The target is a TetR/AcrR family transcriptional regulator from Actinomycetota.

Target sequence: MPQWTKRPVEDLTPRQRAAYEQRVEAIAVAAEQLMRERGAGVTMADVAQAAGIGMSSVYRTFASKDELLAELARRRVGRWAEIWREAQQREDPRAALVDAIWAFVGMDRGEQELADAVRAWVLANRDDFLEVARLGETVVERARDAGLRSDVNHDDVIRASELMAALHRSGAPDAWRRVLTIYVDGLFTPGAEPLPNVE

Starting nanobody, numbered sequentially along the chain: QVKLQESGGGLVQPGGSLRLSCASSVPVTLFNYMGWYRQAPGKQRELVAGITKDGRIEYADSVKGRFTISRDDAKNTVFLQMNSLTTEDTAVYYCNAEHYFDGVTLEYWGQGTQVTVSS

Backbone model:
């Protein structure tokens, strides 16, 4: 199992582990929704109230906001892997990449704290993260045979979600589908100038 | 889980040649940069040669004109052709690879292969 499915506690019975996992899930879902709605300033108390779970139970699950953020980071990377695996099931290579882009655009990017937590998780779990990158590269490689630009990589696909989220926030929420369509077409444009490298 | 495995080291006479290989357990196209470093006894590890994903190549001054780095994406392997070897080239040679994500660098290292240049 990739590390992003790992549970933090050892020596639990199967029943105790199932209960713990349900609690982790409830807290994480509430936290993600609050961060999506509010951006910044989400507290452990806010999360407890939204999840319908007592503060002591929240703190027994996550000793700090940093531990909660680490779990949210793990979940975020796990969803990237799921999106790529689902894309690999599509027989049409262009449709596979396009579906992945739409799924990434639908994902909550969170605020700076979650982004920092994702970077920290990636550094601590580099082998697991490189496997996610490999899954994405497989989808991208298939798309190259269907006309995708040779200099596009899986990170370009993920960045589409960040661009579209920013456009959505700008007060033109319906325009992002239009811009995403132009973006996707650009990925398949023959004869374009080489893309700059990212350091 | 990610593994870089060097091979091709050994004992060679001055003026001889060796070809080092670094096989990757994942596609080398995942790495933005791959390179060879070396460490002689009592010295710090130093860059020998590097190659970026887009094909830019760099060499240490001490090996320019004698060493050639290349990569073969189909074989998931990076090579170092070493010609005109001298005793100064004696060292453990390490394969290095880097993957860049969102401002962070993920580094991977091989275990090293010994190169000994001796009469």
């Amino acid at each position: 199992m990739p590390q992003w499915t790992k549970r933090p506690v050892e020596d639990l019975t199967p029943r105790q582990r199932a209960a713990y996992e349900q609690r982790v899930e409830a807290i994480a879902v509430a936290a993600e929704q609050l961060m999506r709605e509010r951006g910044a300033g989400v507290t452990m108390a806010d999360v407890a109230q939204a999840a319908g779970i007592g503060m002591s139970s929240v703190y027994r699950t996550f000793a700090s906001k940093d531990e909660l953020l680490a779990e949210l980071a793990r979940r975020r990377v796990g969803r990237w892997a799921e999106i790529w695996r689902e894309a690999q099931q599509r027989e049409d290579p262009r449709a596979a990449l396009v579906d992945a882009i739409w799924a990434f655009v639908g994902m909550d990017r969170g605020e700076q704290e979650l982004a920092d937590a994702v970077r920290a998780w990636v550094l601590a779990n580099r082998d697991d993260f490189l496997e996610v990158a490999r899954l994405g590269e497989t989808v991208v490689e298939r798309a190259r045979d269907a006309g995708l630009r040779s200099d596009v990589n899986h990170d370009d696909v993920i960045r589409a979600s960040e661009l579209m989220a920013a456009l959505h926030r700008s007060g033109a929420p319906d325009a992002w589908r239009r811009v995403l369509t132009i973006y996707v077409d650009g990925l398949f444009t023959p004869g374009a100038e080489p893309l700059p490298n990212v350091e | 889980q990610v593994k870089l495995q060097e091979s091709g080291g050994g004992l060679v006479q001055p003026g001889g040649s060796l070809r080092l290989s670094c096989a990757s357990s994942v596609p080398v196209t995942l790495f933005n940069y791959m390179g060879w470093y070396r460490q002689a006894p009592g010295k710090q590890r130093e860059l020998v040669a590097g190659i970026t994903k887009d094909g830019r190549i760099e060499y240490a001054d001490s090996v320019k004109g004698r060493f050639t780095i290349s990569r073969d994406d189909a074989k998931n392997t990076v090579f170092l052709q070493m010609n005109s070897l001298t005793t100064e080239d004696t060292a453990v040679y390490y394969c290095n690879a880097e993957h860049y994500f969102d401002g962070v660098t993920l580094e991977y290292w091989g275990q090293g292969t010994q190169v000994t240049v001796s009469s």

All structures and binding changes described here are a computer model's predictions, not experimental observations.

Problem: Does the F31Y/Y100V/F101S variant represent a predicted improvement over the starting nanobody, our first reference?

Solution: No, a large predicted regression, with no reliable bound structure. In the reference, F31 in CDR1 rests on target L130, while in CDR3, Y100 meets target E199 and F101 nestles among target W80, V118, V122 and F129. Serine probably cannot fill that hydrophobic pocket, though the substitutions share the blame.

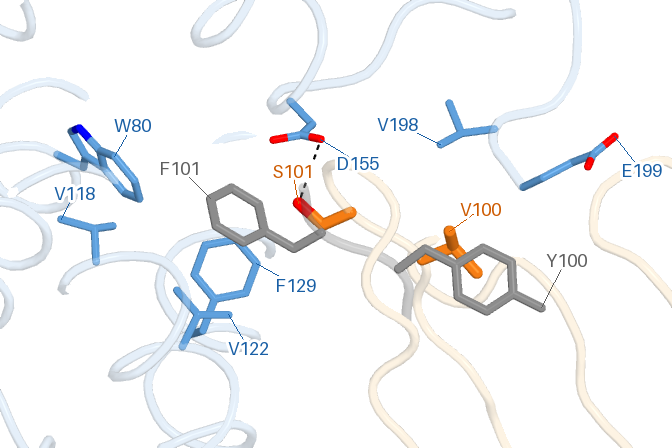
F101S and Y100V near target W80, V118, V122, F129 and E199, with old side chains gray, new ones orange and target residues blue. Each close-up shows one of several predicted models, with close polar atoms joined by dashes; only those that persist from model to model count as bonds in the text.

Problem: Could you tell me whether F101W/V104L improves the binder's predicted affinity?

Solution: No, predicted affinity is steady, and the reference stays. W101 occupies the same pocket, exchanging target V118 for R119 and adding a hydrogen bond to target D155. L104 in CDR3 keeps target R119 and L123 and reaches V122. Lost contacts, including binder D54's hydrogen bond to target N197, may offset these gains.

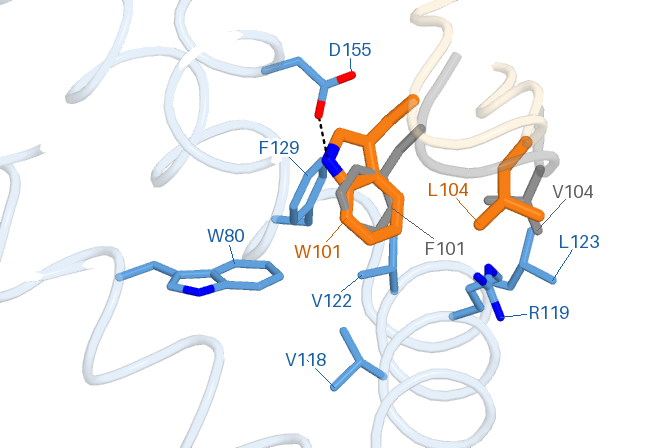
F101W and V104L with target W80, R119, V122, L123, F129 and D155.

Problem: Should the L106F variant be considered a predicted downgrade from the reference?

Solution: Yes, a large predicted downgrade. L106 in CDR3 fits against target V122, L123, R126 and F129, whereas the phenylalanine variant cannot be placed with confidence. Both side chains are hydrophobic, so the site probably cares about shape, preferring branched leucine to a larger, rigid ring.

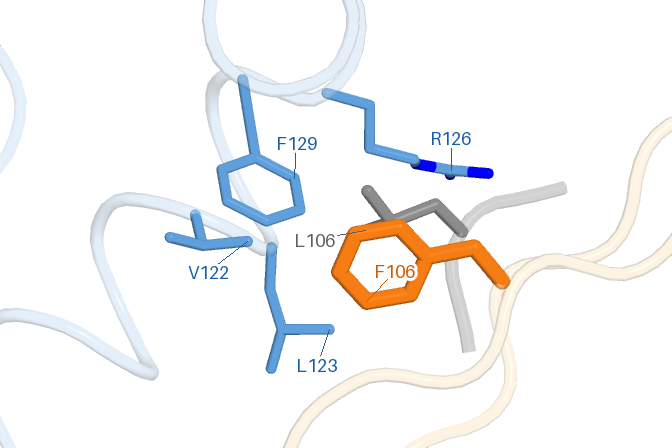
L106F with target V122, L123, R126 and F129.

Problem: What's the predicted binding outcome of D54W/D102N?

Solution: A large predicted reduction. D54 in CDR2 hydrogen-bonds to target N197, but tryptophan only grazes target N153, N197 and V198. In CDR3, N102 trades aspartate's salt bridge with target R119 for a hydrogen bond to target E162. Bulky tryptophan may suit that target loop poorly, but neither substitution is isolated.

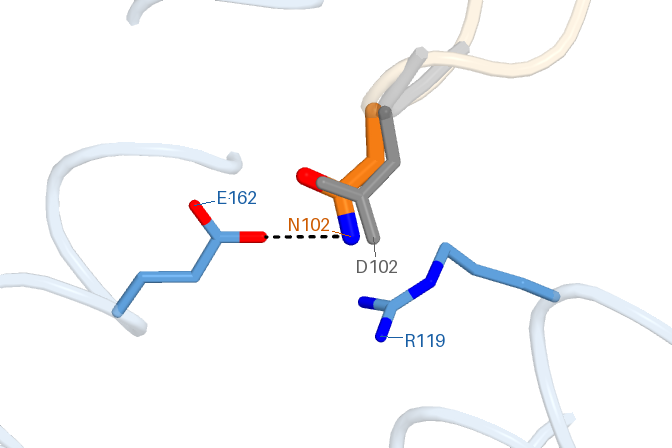
D102N with target R119 and E162.

Problem: Would V26F/T29K disrupt binding in the model?

Solution: No, it enhances predicted binding and becomes the reference. Both CDR1 positions previously just brushed the target. Now F26 lies against target L130, and K29 forms salt bridges with target E137 and E141, so each plausibly matches its patch.

Elsewhere, binder N32 and K53 engage target D155 and binder H99 reaches target F129, while binder V2, P27 and L30 give up some packing. The credit belongs to the pair.

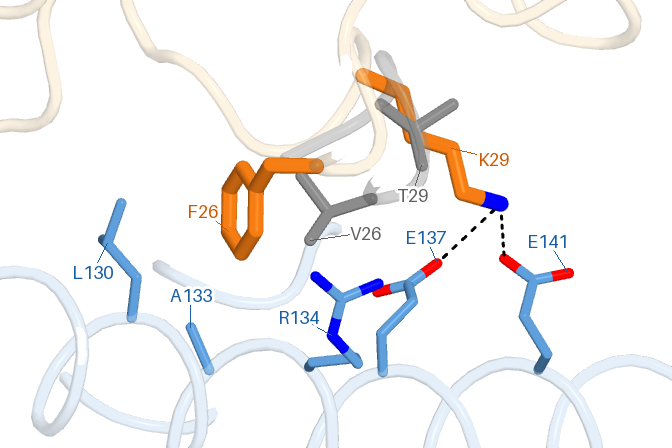
T29K and V26F with target L130, R134, E137 and E141.

Problem: Does the K29T/N32D/D102E variant represent an improvement in predicted binding?

Solution: No, a predicted regression. T29 gives up the salt bridges to target E137 and E141. In CDR1, D32 replaces a hydrogen bond to target D155 with a nearby like charge. E102 behaves much as aspartate does, pairing with target R119 while close to target E162. The charge changes at 29 and 32 are the likelier causes.

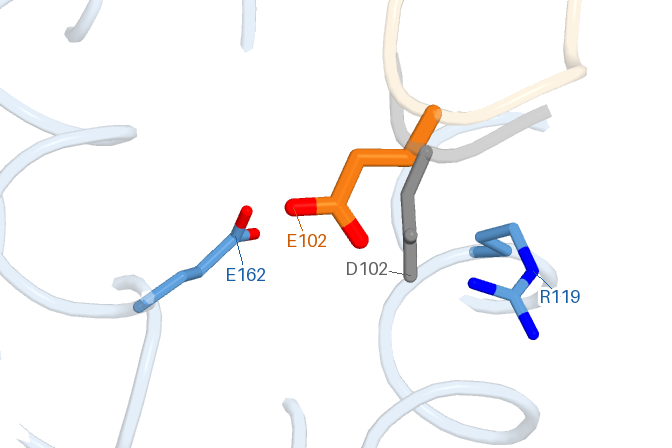
D102E with target R119 and E162.

Problem: I'd be obliged if you could tell me whether F101G improves predicted affinity.

Solution: No, predicted affinity drops sharply, and no dependable complex emerges. Glycine leaves nothing to fill the pocket of target W80, V118, V122 and F129, and may also loosen CDR3. This single substitution suggests that the ring at 101 anchors the interface.

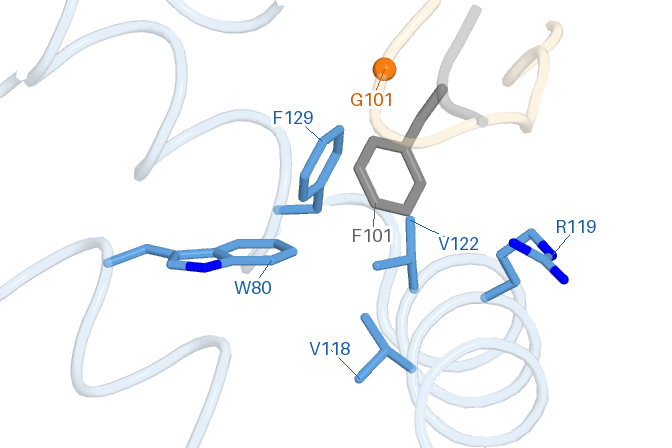
F101G with target W80, V118, V122 and F129.

Problem: We would like to know whether F31V/F101Y is a predicted downgrade from the reference.

Solution: Yes, a large predicted downgrade. Y101 keeps phenylalanine's pocket contacts, and position 31 only skims target L130 before and after, so the substituted residues' contacts do not explain it. Elsewhere, binder K29 and K53 lose salt bridges to target E137 and D155 respectively, hinting at a shift in the loops.

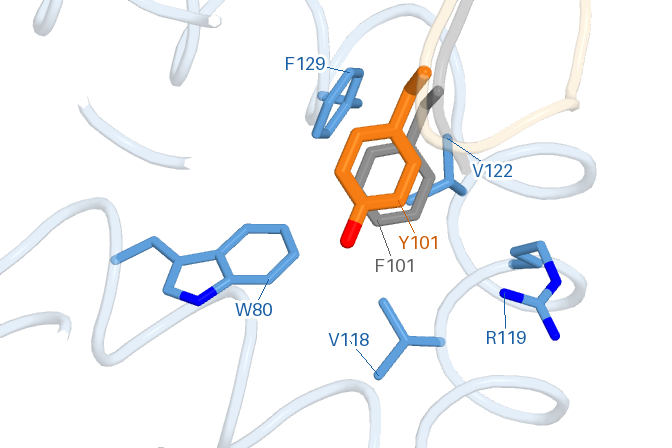
F101Y with target W80, V118, V122 and F129.

Problem: What's the modelled binding outcome of K29F/Y108R?

Solution: A large predicted reduction, without a trustworthy binding mode. F29 cannot pair with target E137 and E141 as lysine does. Y108 in CDR3 lies against target R126 and L130 and hydrogen-bonds to D127; arginine removes that ring and could repel target R126. Either substitution might be responsible.

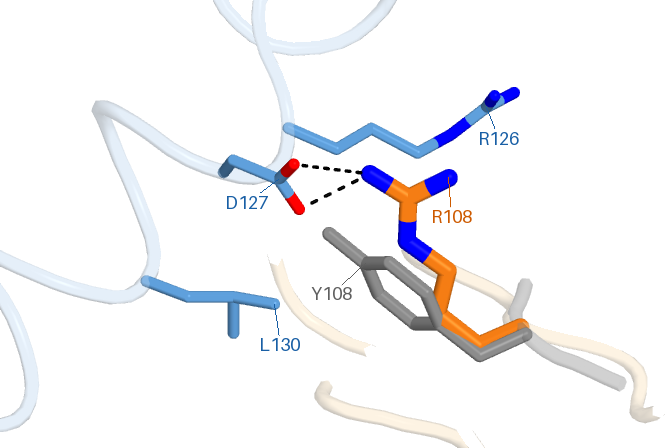
Y108R with target R126, D127 and L130.

Problem: Would N32H disrupt predicted binding to the target?

Solution: No, it enhances predicted binding and is carried into the new reference. Like asparagine, histidine hydrogen-bonds to target D155, but it also packs against that residue. A ring that adds contact surface while keeping the polar interaction probably explains the gain.

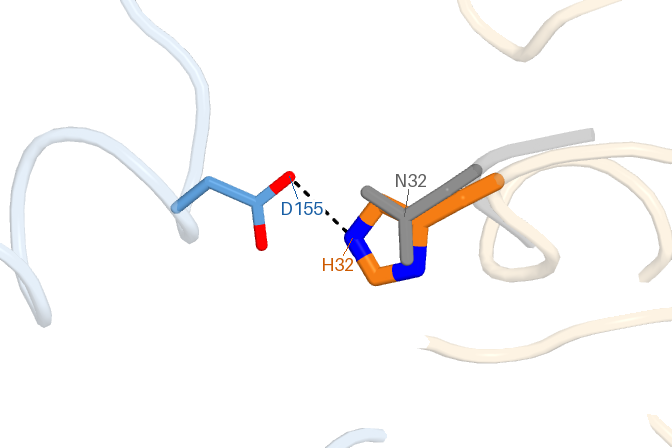
N32H with target D155.

Problem: Does the D102W variant represent a predicted improvement in binding?

Solution: No; predicted binding is neither better nor worse, so D102 stays. Tryptophan spreads over target W80, A115, V118, R119 and E162, hydrogen-bonding to E162 and, through the backbone, to R119. However, the salt bridge with target R119 goes, and binder F101 loses target V118. The gains and losses seem to cancel.

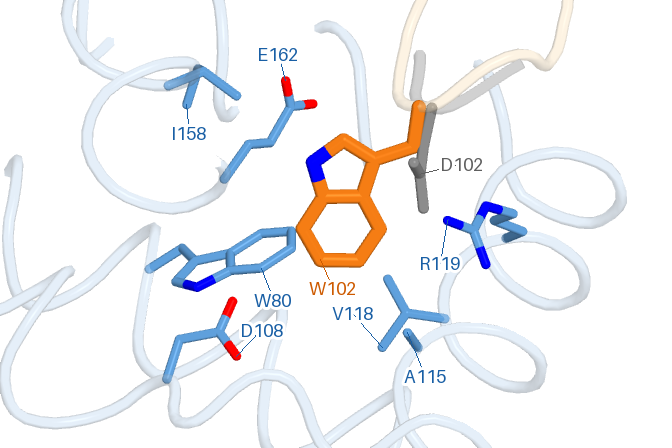
D102W with target W80, A115, V118, R119 and E162.

Problem: Could you tell me whether L30H/V104Y improves the computed affinity?

Solution: No, computed affinity drops steeply, and the binder's placement becomes uncertain. In the reference, L30 in CDR1 leans on target R134 and E137, and V104 on target R119 and L123. More polar rings may fit these sites less well than aliphatic side chains, though their effects cannot be separated.

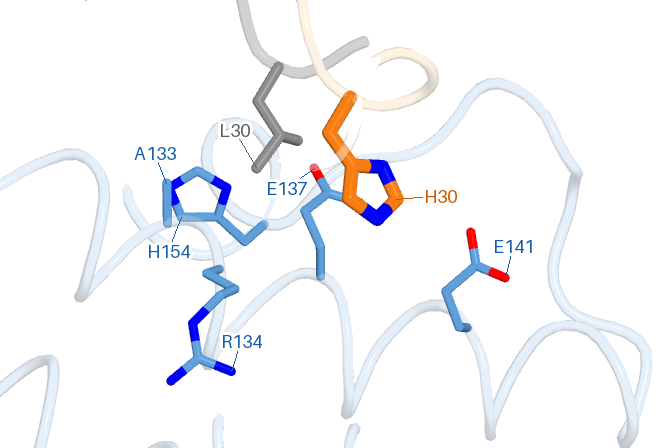
L30H with target A133, R134, E137, E141 and H154.

Problem: Should F101Y alone be considered a predicted downgrade from the reference?

Solution: No, essentially a lateral move in the prediction, and it is not kept. Tyrosine contacts target W80, V118, V122 and F129 just as phenylalanine does, so the pocket appears to tolerate a hydroxyl. This points to F31V as the trouble in F31V/F101Y, although that candidate also lacked H32.

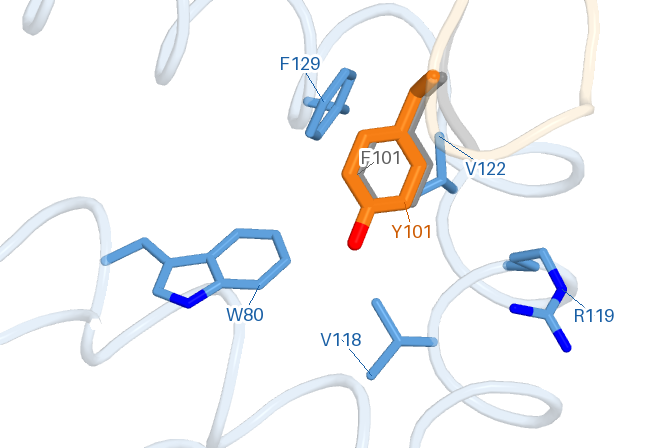
F101Y with target W80, V118, R119, V122 and F129.

Problem: What's the predicted binding outcome of H32I?

Solution: A large predicted reduction, leaving no credible bound arrangement. Isoleucine cannot replace histidine's hydrogen bond to target D155. Together with the asparagine and aspartate variants, this suggests that position 32 needs a hydrogen-bond donor facing that carboxylate.

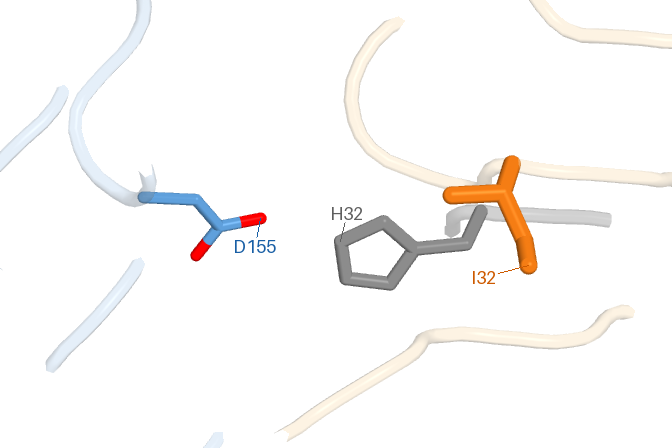
H32I with target D155.

Problem: Would T52R/D54T/F101W disrupt binding in the model?

Solution: No, it enhances predicted binding, and all of it enters the new reference. In CDR2, T52 has no lasting target contact, whereas R52 forms a salt bridge with target E199. D54 hydrogen-bonds to the backbone of target V198; T54 instead makes a backbone hydrogen bond to target N197 and lies along N197, V198 and E199. W101 keeps the pocket contacts and adds target R119.

Adding a positive charge and removing a negative one plausibly suits the target's acidic tail, but no substitution can claim the gain alone.

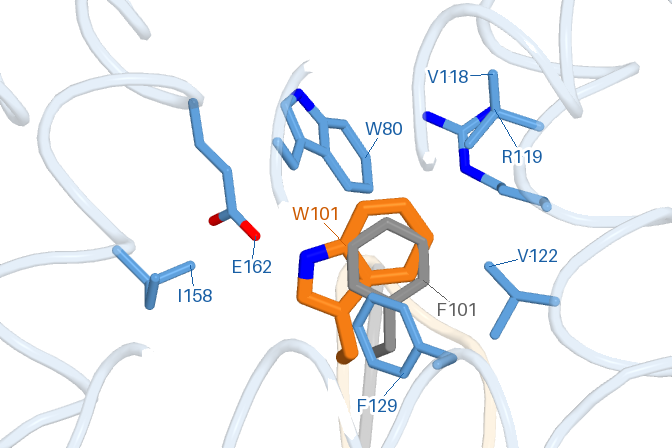
F101W with target W80, V118, R119, V122 and F129.

Problem: Does the L30V/F31S/Y108L candidate represent an improvement in predicted binding?

Solution: No, a large predicted regression. V30 keeps target E137 but loses H154, and S31 loses even a glancing contact with target L130. L108 retains target L130 but gives up R126 and the hydrogen bond to D127. Binder F26 and T54 also shed contacts, so the smaller side chains probably loosen the fit collectively.

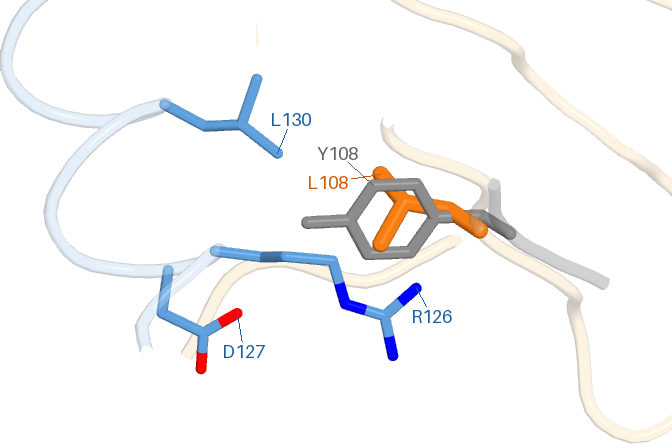
Y108L with target R126, D127 and L130.

Problem: I'd be obliged if you could tell me whether Y100K/L106F improves predicted affinity.

Solution: No, predicted affinity drops heavily. Neither residue at 100 makes sustained target contact here. F106 keeps target V122, L123, R126 and F129 but loses L130, and binder framework residue V2 lifts off target D127 and L130. Given its earlier result alone, L106F is the likelier cause.

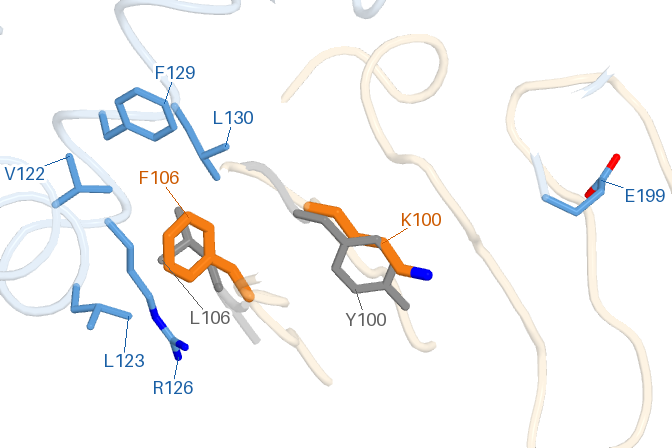
L106F and Y100K with target V122, L123, R126, F129, L130 and E199.

Problem: We would like to know whether K53R/D102Q is a predicted downgrade from the reference.

Solution: No, the model sees a lateral move, and the reference stays. R53 in CDR2 preserves lysine's salt bridge with target D155. Q102 loses its bonds to target R119 but replaces a like-charge approach to target E162 with a hydrogen bond and packing. Binder T54 loses some contact with the tail, and overall the exchanges appear to balance.

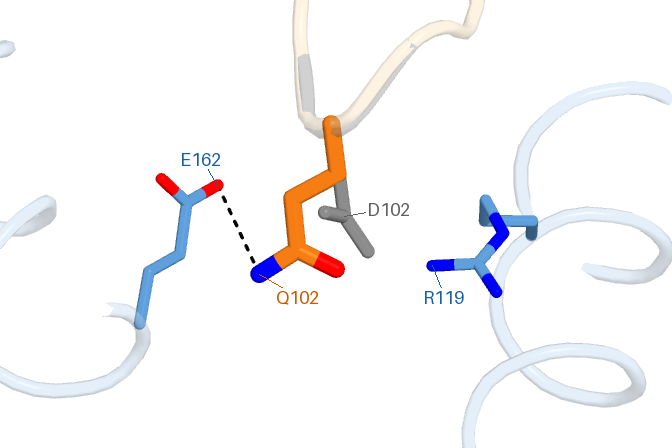
D102Q with target R119 and E162.

The best design carries V26F/T29K/N32H/T52R/D54T/F101W. It has a confidently modelled interface and is predicted to bind far better than the starting nanobody.

Final sequence: QVKLQESGGGLVQPGGSLRLSCASSFPVKLFHYMGWYRQAPGKQRELVAGIRKTGRIEYADSVKGRFTISRDDAKNTVFLQMNSLTTEDTAVYYCNAEHYWDGVTLEYWGQGTQVTVSS

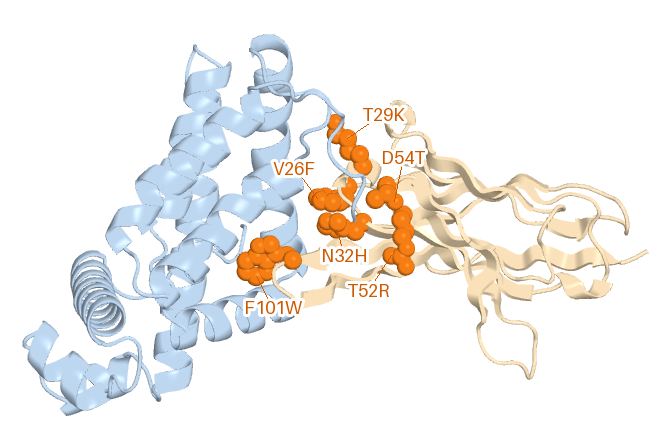
The final complex, with the target pale blue, the binder pale orange and side chains that differ from the start as orange spheres.

The predictions favor a hydrophobic core supplied by CDR3. Binder position 101 needs an aromatic ring for the pocket of target W80, V118, V122 and F129: phenylalanine, tyrosine and tryptophan all serve, while glycine does not. Leucine is preferred to phenylalanine at 106, against target V122, L123 and F129. Binder F26 and Y108 cover target L130, and Y108 also bonds to target D127.

Around that core, the predictions favor positive charges and hydrogen-bond donors facing the target's acids: binder K29 for target E137 and E141, H32 and a basic residue at 53 for target D155, and R52, alongside T54, for the tail ending at target E199. Position 102 is more forgiving, and its salt bridge appears replaceable.

They argue against an aliphatic residue at 32, and probably against an acidic one there or the loss of lysine at 29. Binder L30, F31 and Y108 also look worth keeping, since every candidate that changes them is predicted to bind far worse, though always alongside other substitutions.